Point mutations in a nanobody modelled against a Tox-PAAR-like domain

The target was the Tox-PAAR-like domain-containing protein from Alphaproteobacteria, and the sequence used may represent one domain of it. The binder was a nanobody, a single antibody domain that contacts its target mainly through three loops, CDR1, CDR2 and CDR3. Both chains are numbered sequentially from their first residue, so the nanobody numbers do not follow an antibody scheme.

Target sequence: MSHSAARYTDKNNAIVCLSPDVCLTPRGSKDVAVPYMILSKLEASERTVKNVSFGGDEAFTMNSRTSTVTGNEAGTSGGVQSGVNTGWCRPQSNKTSFFVNGHQVIQDNCLHEMNCSGPDGSSNTLGKLMFVDTDGRGRDG

Starting nanobody: QVQLVESGGGLVQAGGSLRLSCAASGSISDINSRGWYRQAPGKQRELVAAIFPGGIIAYADSVKGRFTLSRDNAKNTVYLQMNSLKPEDTAVYYCNVYRGGQYWGQGTQVTVSS

Backbone model:
């Protein structure tokens, strides 16, 4: 079931990859293609809308970007398509998006370009916005 | 290199609970991600819940608030606590690990009757 809703730059929002991010990873004297599961926290966003917020967190919209992904740090020779690791993410362009207070919100299941060589650069994999939990780990380890 | 064993599936009435376990053996250092996917008949396999780098746990929207992913690092085991189960949760649940490659368990059937 899908719906359009405004997303915000709080700690419970992230872009999560739908397919692994394949990065060239040094192994001895050569690079090996290694798949990484990656995410990008919206708290690392740029070009957010400051006058639309919830609980002090700014809105993440179709013009917004995240500046880094987490999970492919070991892939230092870069994504097989984008040439980078820890790169940028952006929503894919969508002209039919819903508006809140004049700002274009991101529709449910909107694909995002992940591990990009810049805020509008070459993409390496796809993801989507998901809610995440930052509390439920490491209880006994 | 990594061997995964799922357990805890079964038949349960709607509203009930189940706890899935996935024990990992073999070389498990440097795990990038681990969690659970599911596949219902005629549907694509979908992410249910997974722990990502930095200790972030992602949940599918359809299970958020009902399912809880947890881990016991001493036993190299992840758990999926499934509460308030619905018939639409019926699927084969697969344990998944990313470590220099992708590894899958053999799957455990969860059936939720109305």
């Amino acid at each position: 079931m899908s719906h359009s809703a405004a997303r915000y730059t709080d700690k419970n929002n992230a872009i999560v990859c739908l397919s692994p991010d394949v990065c060239l990873t040094p192994r001895g004297s050569k690079d090996v293609a290694v798949p990484y599961m990656i995410l990008s926290k919206l708290e690392a966003s740029e070009r957010t809308v400051k006058n639309v917020s919830f609980g002090g967190d700014e809105a993440f919209t179709m013009n917004s970007r995240t500046s880094t992904v987490t999970g492919n740090e070991a892939g230092t020779s870069g994504g097989v398509q984008s040439g980078v690791n820890t790169g940028w993410c952006r929503p894919q362009s969508n002209k039919t998006s819903f508006f809140v207070n004049g700002h274009q919100v991101i529709q449910d299941n909107c694909l995002h370009e992940m591990n990009c060589s810049g805020p509008d650069g070459s993409s390496n994999t796809l993801g989507k916005l998901m809610f995440v939990d930052t509390d439920g780990r490491g209880r006994d380890g | 290199q990594v061997q995964l064993v799922e357990s805890g599936g079964g038949l349960v009435q709607a509203g009930g609970s189940l706890r899935l376990s996935c024990a990992a053996s073999g070389s498990i250092s440097d795990i990038n991600s681990r969690g659970w996917y599911r596949q219902a008949p005629g549907k694509q396999r979908e992410l249910v819940a997974a722990i990502f780098p930095g200790g972030i746990i992602a949940y599918a929207d359809s299970v958020k608030g009902r399912f809880t992913l947890s881990r016991d690092n001493a036993k190299n085991t992840v758990y999926l606590q499934m509460n308030s189960l619905k018939p639409e949760d019926t699927a084969v649940y697969y344990c998944n690990v990313y470590r220099g490659g992708q590894y899958w368990g053999q799957g455990t059937q969860v059936t939720v009757s109305s």

All structures and binding effects described here were computed, not measured in a laboratory. Whether any of these nanobodies binds the real protein is unknown.

The modelled site on the target combined a greasy strand surface with polar and charged surroundings. Target residues Val16, Met37, Ile38 and Leu39 formed a hydrophobic patch, with Pro20, Pro35 and Tyr36 to one side and Met130, Phe131 and Val132 on a neighbouring strand. Asp133 followed directly after that strand segment, and Gly71 lay in a loop.

In the starting nanobody, CDR2 supplied much of the contact. Phe52 covered Val16, Met37, Ile38 and Leu39, Ile56 sat against Leu39, Lys41 and Val132, and Ile57 formed a backbone-to-backbone hydrogen bond with Asp133. From CDR1, Asn32 touched Tyr36 and Met37, and its side chain hydrogen-bonded to the backbone of Met37 and Gly71. From CDR3, Tyr98 rested on Pro20, Pro35 and Met37. This nanobody was the first parent, the design against which each new one was compared.

The first design carried G54R, in CDR2. The mutation was predicted to make binding much worse, and the parent was kept. Gly54 had no steady contact with the target, so no established interaction was removed. With Arg54, however, the model no longer placed the nanobody reliably. A likely reason is that a long, charged side chain was hard to accommodate where there had been none.

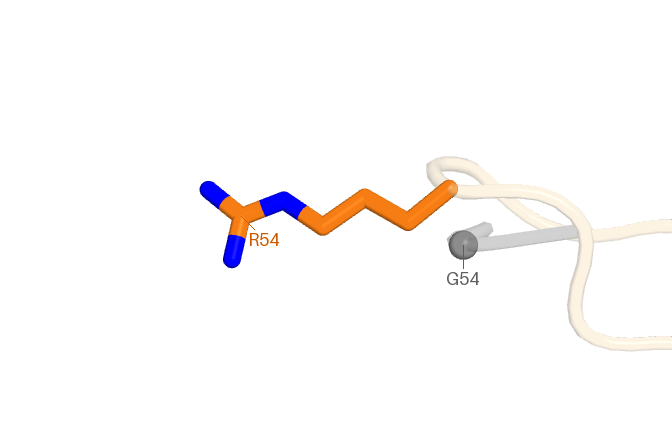
Close-up of G54R, with the old side chain in gray and the new one in orange; no target residue, which would be blue, is close enough to be drawn. Only one of the repeated predictions is pictured each time, with dashes for its possible hydrogen bonds; the description keeps to bonds found in a majority of the models.

The next design combined S33A + F52G + P53S + G54N. It too was predicted to bind much worse than the parent, which stayed in place. In the parent, Ser33 touched Met37, Phe52 covered the hydrophobic patch and Pro53 lay against Gly71, while Gly54 made no steady contact. No dependable pose was found for the new combination. F52G removed the whole aromatic side chain from the patch, which would be expected to cost contact, but four mutations made together cannot be separated on this evidence.

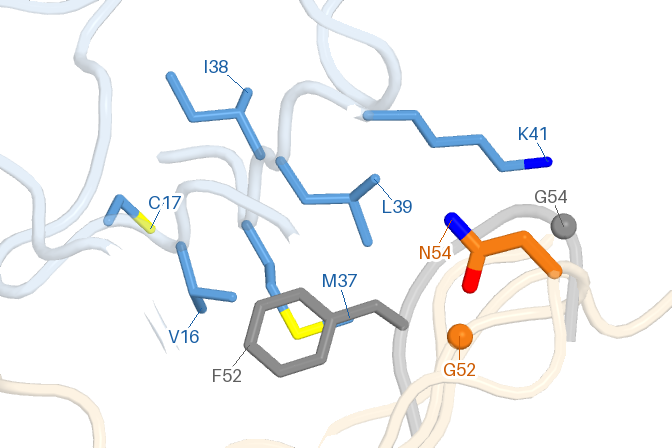
Close-up of F52G and G54N, with target residues Val16, Cys17, Met37, Ile38, Leu39 and Lys41.

F52W was then tested alone. It was expected to hurt binding severely, and the parent was unchanged. Phe52 had rested on Val16, Met37, Ile38 and Leu39, and tryptophan is also aromatic and hydrophobic, so the general chemistry was preserved. The model nevertheless lost its confident placement. Tryptophan is larger than phenylalanine, and the loop as it stood may not have had room for it.

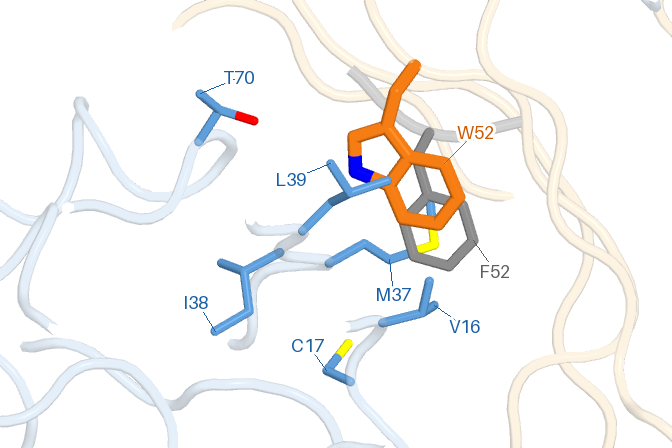
Close-up of F52W, with target residues Val16, Cys17, Met37, Ile38, Leu39 and Thr70.

The design N32R + Y98W changed CDR1 and CDR3 together. Its predicted binding was much worse, so the parent was retained. Asn32 had contributed hydrogen bonds to the backbone of Met37 and Gly71 as well as contact with Tyr36 and Met37, and Tyr98 had covered Pro20, Pro35 and Met37. Neither replacement could be placed with confidence. Both side chains were larger than the originals, and Arg32 also brought a positive charge, but the design does not show which change did the damage.

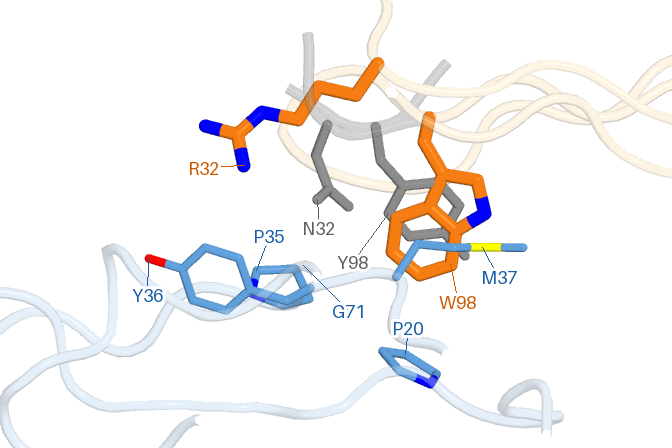
Close-up of Y98W and N32R, with target residues Pro20, Pro35, Tyr36, Met37 and Gly71.

P53W placed a large aromatic residue in CDR2. This mutation was predicted to bind worse, though not drastically so, and the parent remained. Trp53 kept the contact that Pro53 had made with Gly71 and added one with Thr70. Elsewhere, Phe52 lost its contact with Ile38, and Ile56 lost those with Leu39 and Lys41. The bulk of Trp53 may have disturbed its neighbours, exchanging contact on the hydrophobic patch for contact at the loop.

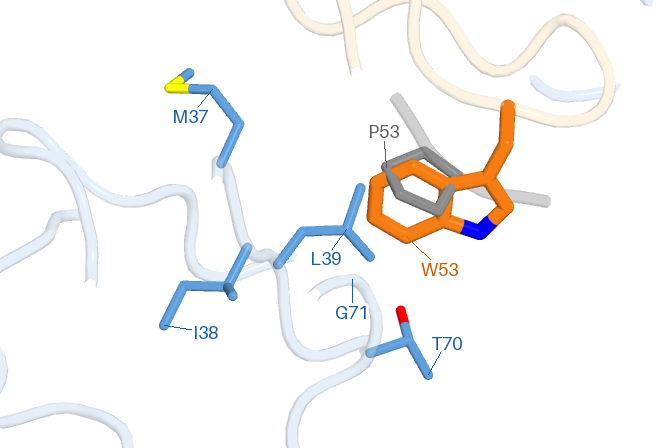
Close-up of P53W, with target residues Met37, Ile38, Leu39, Thr70 and Gly71.

In the design G54S + G55R + I57V + G100T, three mutations fell in CDR2 and one in CDR3. Together they were expected to hurt binding, and the parent was kept. Ser54 came only marginally near Gly136, and Thr100 made little more than a glancing contact with Pro35. Val57 preserved the backbone hydrogen bond that Ile57 had made with Asp133. Arg55 lay against Arg137 of the target, where two positive charges would be expected to repel. Thr68 and Ser70 of the nanobody gained contact with Arg139, but Asn32 lost its hydrogen bond to the backbone of Gly71, and Pro53 lost its contact with the same residue. The charge clash is a plausible contributor, not an isolated cause.

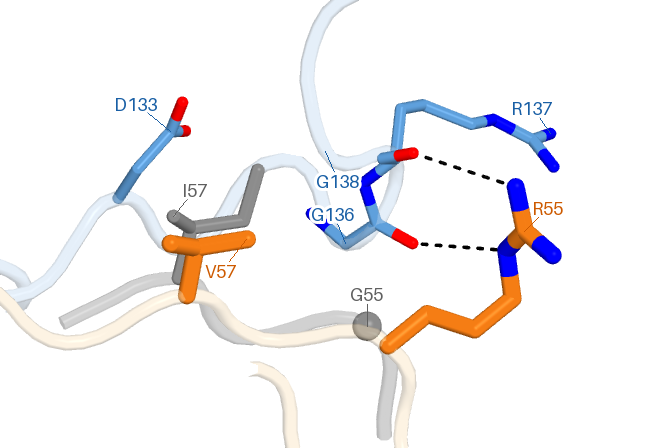
Close-up of G55R and I57V, with target residues Asp133, Gly136, Arg137 and Gly138.

Y59R + Y98H altered one residue in CDR2 and one in CDR3. The pair was predicted to bind better, and it became the new parent. Tyr59 had only brushed Met130, Phe131 and Asp133, whereas Arg59 formed a salt bridge with Asp133. His98 kept the contacts of Tyr98 with Pro20 and Met37 but gave up the one with Pro35. Pairing opposite charges at Asp133 is a reasonable explanation for the gain, although the share of each mutation was not resolved.

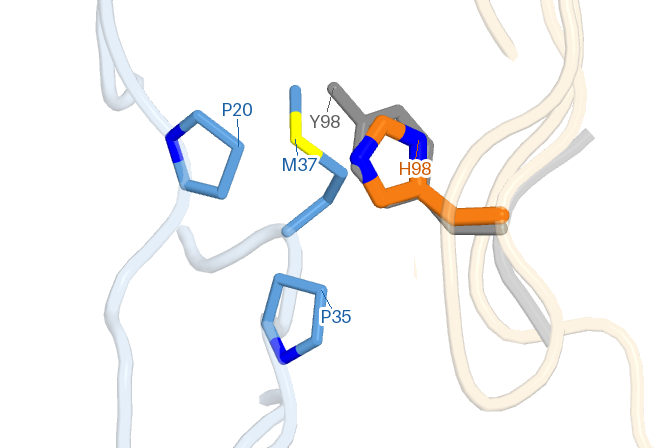
Close-up of Y98H, with target residues Pro20, Pro35 and Met37.

On this new parent, P53S was made alone. It was expected to help, and the resulting design was carried forward as the parent. The direct contact in fact became weaker: Pro53 had rested on Gly71, while Ser53 only just reached it. In CDR3, Gln102 gained contact with Pro35. These small changes do not clearly explain the improvement.

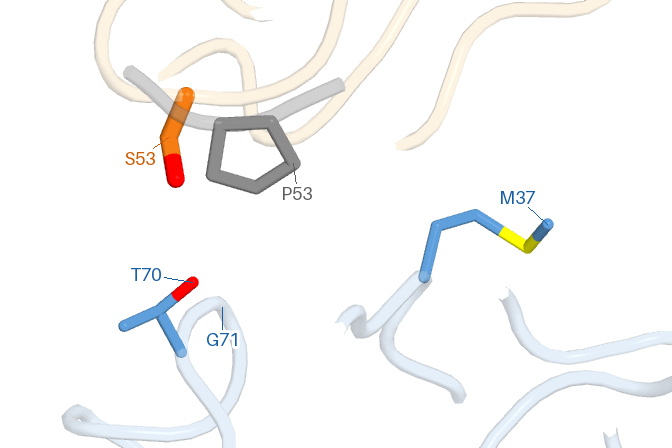
Close-up of P53S, with target residues Met37, Thr70 and Gly71.

The design N32L + F52W + S53H + I56H changed four contact positions in CDR1 and CDR2. A much worse result was predicted, and the parent stayed. There, Asn32 hydrogen-bonded to the backbone of Met37 and Gly71, Phe52 covered the hydrophobic patch, Ser53 lay near Gly71, and Ile56 touched Leu39, Val132 and Thr134. No reliable pose was recovered. Leu32 could not replace the hydrogen bonds of Asn32, and His56 was more polar than isoleucine, but the individual effects remain unknown.

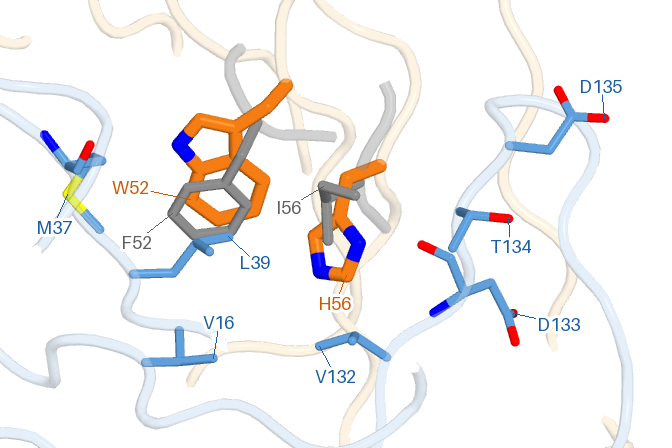
Close-up of F52W and I56H, with the variant laid onto the parent's pose and target residues Val16, Met37, Leu39, Val132, Asp133, Thr134 and Asp135.

N32K + I57L + R59S + G101E was likewise predicted to bind much worse than the parent, which was not replaced. Before the change, Asn32 made its two side-chain hydrogen bonds, Ile57 paired with Asp133 through the backbone, Arg59 formed its salt bridge with Asp133, and Gly101 lay close to Val34 and Pro35. The model gave no trustworthy placement afterwards. R59S removed the positive charge opposite Asp133, which probably counted against the design, but three other positions had changed as well.

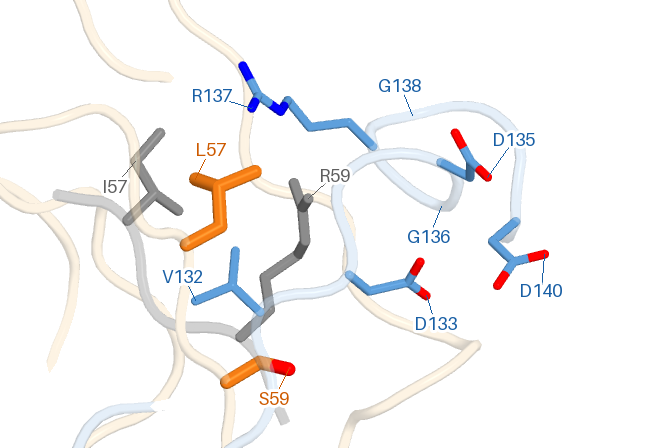
Close-up of I57L and R59S, with target residues Val132, Asp133, Asp135, Gly136, Arg137, Gly138 and Asp140.

Q102N shortened a CDR3 side chain while keeping its amide. The mutation was expected to hurt binding badly, and the parent was retained. Gln102 had rested against Pro35, and the shorter Asn102 scarcely reached it. Lost reach fits the direction of the effect, but one weakened contact seems too little to account for its size.

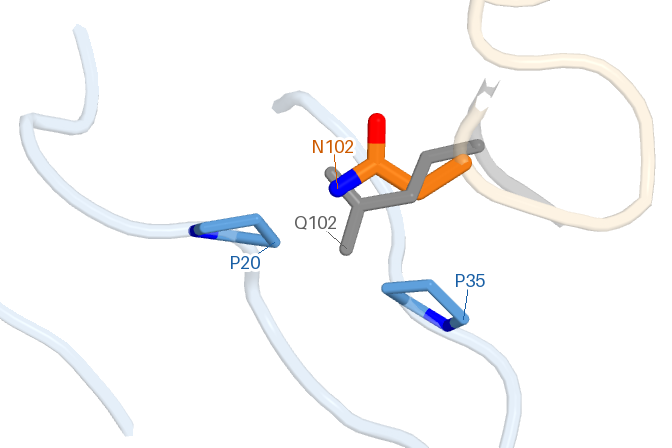
Close-up of Q102N, with target residues Pro20 and Pro35.

I56L exchanged one hydrophobic residue in CDR2 for another of the same size. Even so, predicted binding fell sharply, and the parent was kept. Ile56 had touched Leu39, Val132 and Thr134, and with Leu56 the confident pose was lost. Since greasiness and size were nearly unchanged, the different branching of the side chain may have mattered.

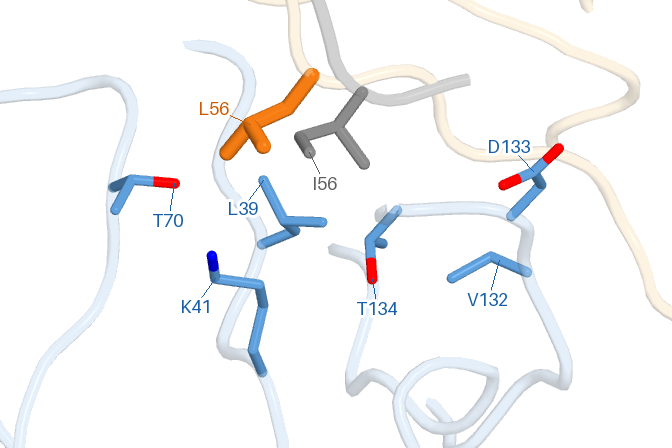
Close-up of I56L, with target residues Leu39, Lys41, Thr70, Val132, Asp133 and Thr134.

N32Q + R59Y lengthened the CDR1 amide and restored the starting residue at position 59. This design was predicted to bind much worse, leaving the parent in place. Gln32 only grazed Pro35, Tyr36 and Met37, without the hydrogen bonds of Asn32. Tyr59 contacted Phe131 and bonded to it through the backbone, but the salt bridge of Arg59 with Asp133 was gone. The whole pose shifted. Asp61 gained a salt bridge with Arg7, Lys64 a contact with Phe131, and Arg71 of the nanobody a backbone hydrogen bond with Arg139. Contacts of Phe52 with Ile38, Ile56 with Thr134 and Gln102 with Pro35 disappeared. The new interactions evidently did not compensate, though the two mutations cannot be judged separately.

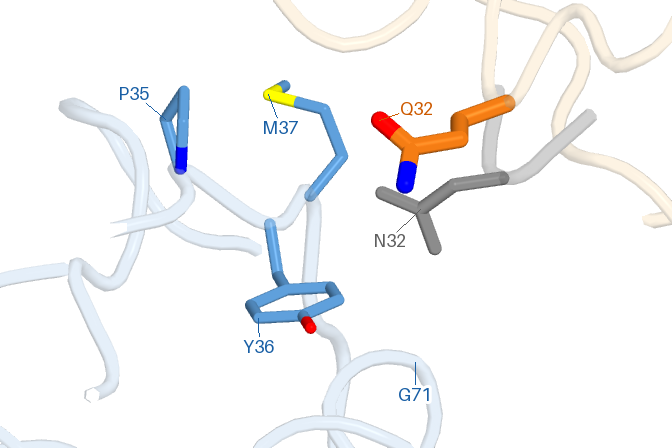
Close-up of N32Q, with target residues Pro35, Tyr36, Met37 and Gly71.

I51N + G100W joined a CDR2 mutation to one in CDR3. The pair was expected to be strongly harmful, and the parent did not change. Ile51 had no steady contact with the target, and Gly100 only skirted Arg27 and Val34. No confident pose was obtained. Asn51 replaced a hydrophobic side chain with a polar one, and Trp100 added great bulk close to the target; either could have contributed.

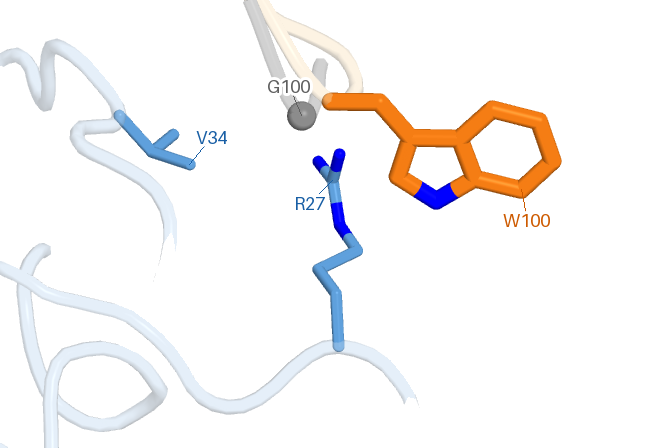
Close-up of G100W, with the variant laid onto the parent's pose and target residues Arg27 and Val34.

S33A, tested alone in CDR1, was predicted to leave binding essentially unchanged, and the parent was kept. Ala33 still rested on Met37, as Ser33 had. Asn32 lost its contact with Tyr36, apparently at little cost. The hydroxyl group of Ser33 therefore seemed dispensable.

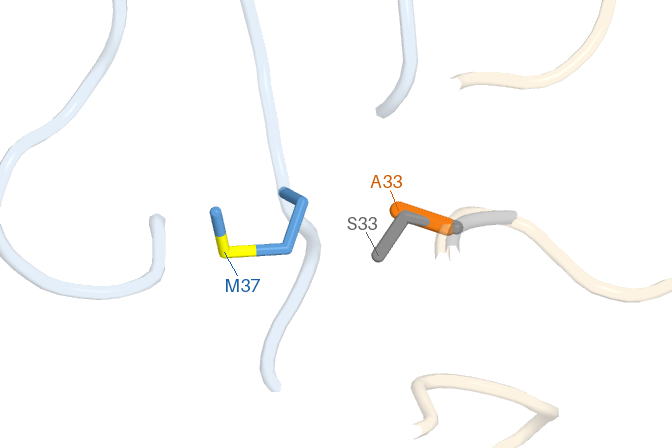
Close-up of S33A, with target residue Met37.

S33A returned in the design S33A + I51V + F52W + G54N. This combination was predicted to bind better, and it became the new parent. Ala33 again touched Met37. Trp52 covered the same four residues as Phe52 and added a side-chain hydrogen bond to the backbone of Met37. Val51 came near Asp135, and Asn54 lay close to Thr70, Gly138 and Arg139. Ser53 gained contact and a backbone-to-backbone hydrogen bond with Asp140, and Asn32 regained contact with Met37. Ile56 lost its contact with Thr134, and Ala58 its contact with Val16. The added polar contacts may explain the gain. Trp52 was accommodated here, but which accompanying change, if any, made that possible was not established.

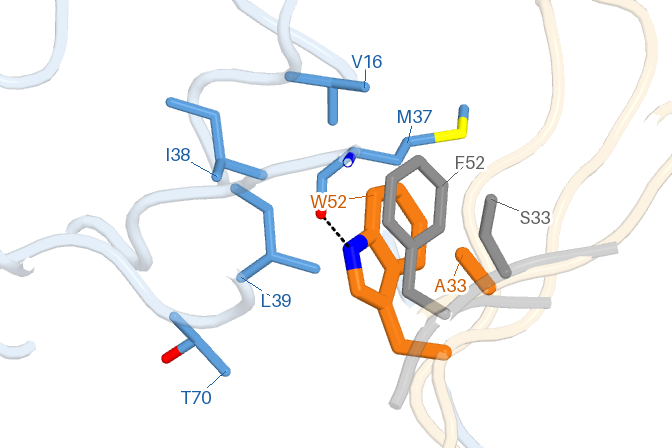
Close-up of F52W and S33A, with target residues Val16, Met37, Ile38, Leu39 and Thr70.

N32D was made on this parent. It was predicted to bind much worse, and the parent was retained. Asn32 touched Tyr36 and Met37 and hydrogen-bonded to the backbone of Met37 and Gly71; with Asp32, no dependable pose remained. Aspartate is close to asparagine in size but negatively charged, so the loss probably reflects the charge and the missing amide.

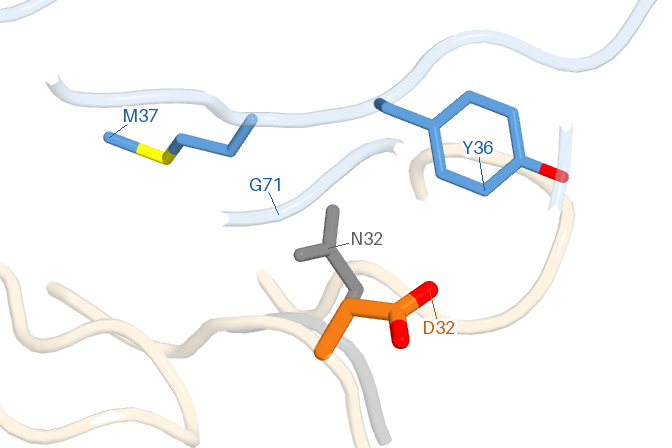
Close-up of N32D, with the variant laid onto the parent's pose and target residues Tyr36, Met37 and Gly71.

The best design overall was therefore the parent that carried S33A + I51V + F52W + P53S + G54N + Y59R + Y98H relative to the starting nanobody. It was predicted to bind far better than that nanobody, with a confidently modelled interface.

Final nanobody: QVQLVESGGGLVQAGGSLRLSCAASGSISDINARGWYRQAPGKQRELVAAVWSNGIIARADSVKGRFTLSRDNAKNTVYLQMNSLKPEDTAVYYCNVHRGGQYWGQGTQVTVSS

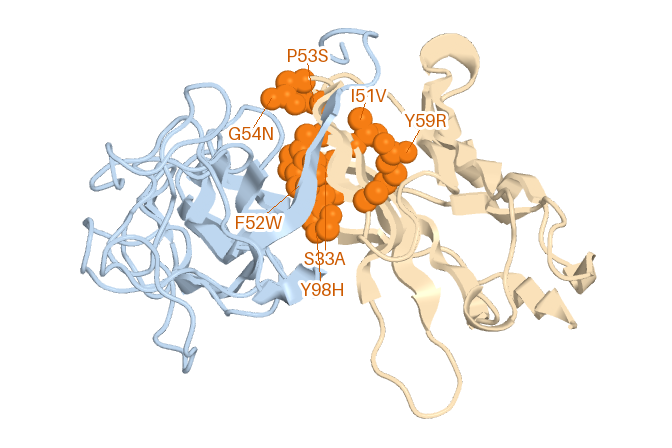
The whole final complex, with the target in pale blue, the binder in pale orange, and the side chains that differ from the start as orange spheres.

Taken together, the predictions favored a nanobody that covered the hydrophobic strands of this target and met its acidic residues with positive charge. At position 52, a large aromatic side chain suited Val16, Met37, Ile38 and Leu39. Tryptophan was favorable only in the company of other mutations, and failed when introduced alone into the starting nanobody. At position 56, isoleucine was preferred beside Leu39 and Val132, and even leucine was predicted to be costly.

Position 32 favored asparagine, whose side chain bonded to the backbone of Met37 and Gly71. Aspartate failed alone; arginine, lysine, leucine and glutamine failed only in combinations, so the evidence against them is less direct. Arginine at position 59 suited Asp133, although its benefit was never separated from that of His98. In the final model, the unmutated Arg34 and Arg71 of the nanobody also formed salt bridges, the former with Asp140 and the latter with both Asp135 and Asp140.

The loop at positions 53 and 54 favored small residues. Serine improved on proline at 53, where tryptophan was unfavorable, and asparagine was tolerated at 54 within a successful combination, whereas arginine was not tolerated alone. Position 33 accepted serine or alanine equally well. In CDR3, glutamine at 102 was worth keeping, and bulk at Gly100 was suspect, though never tested by itself. The predictions also advise caution with positive charge facing Arg137, and with any large side chain introduced into a loop that already fits closely.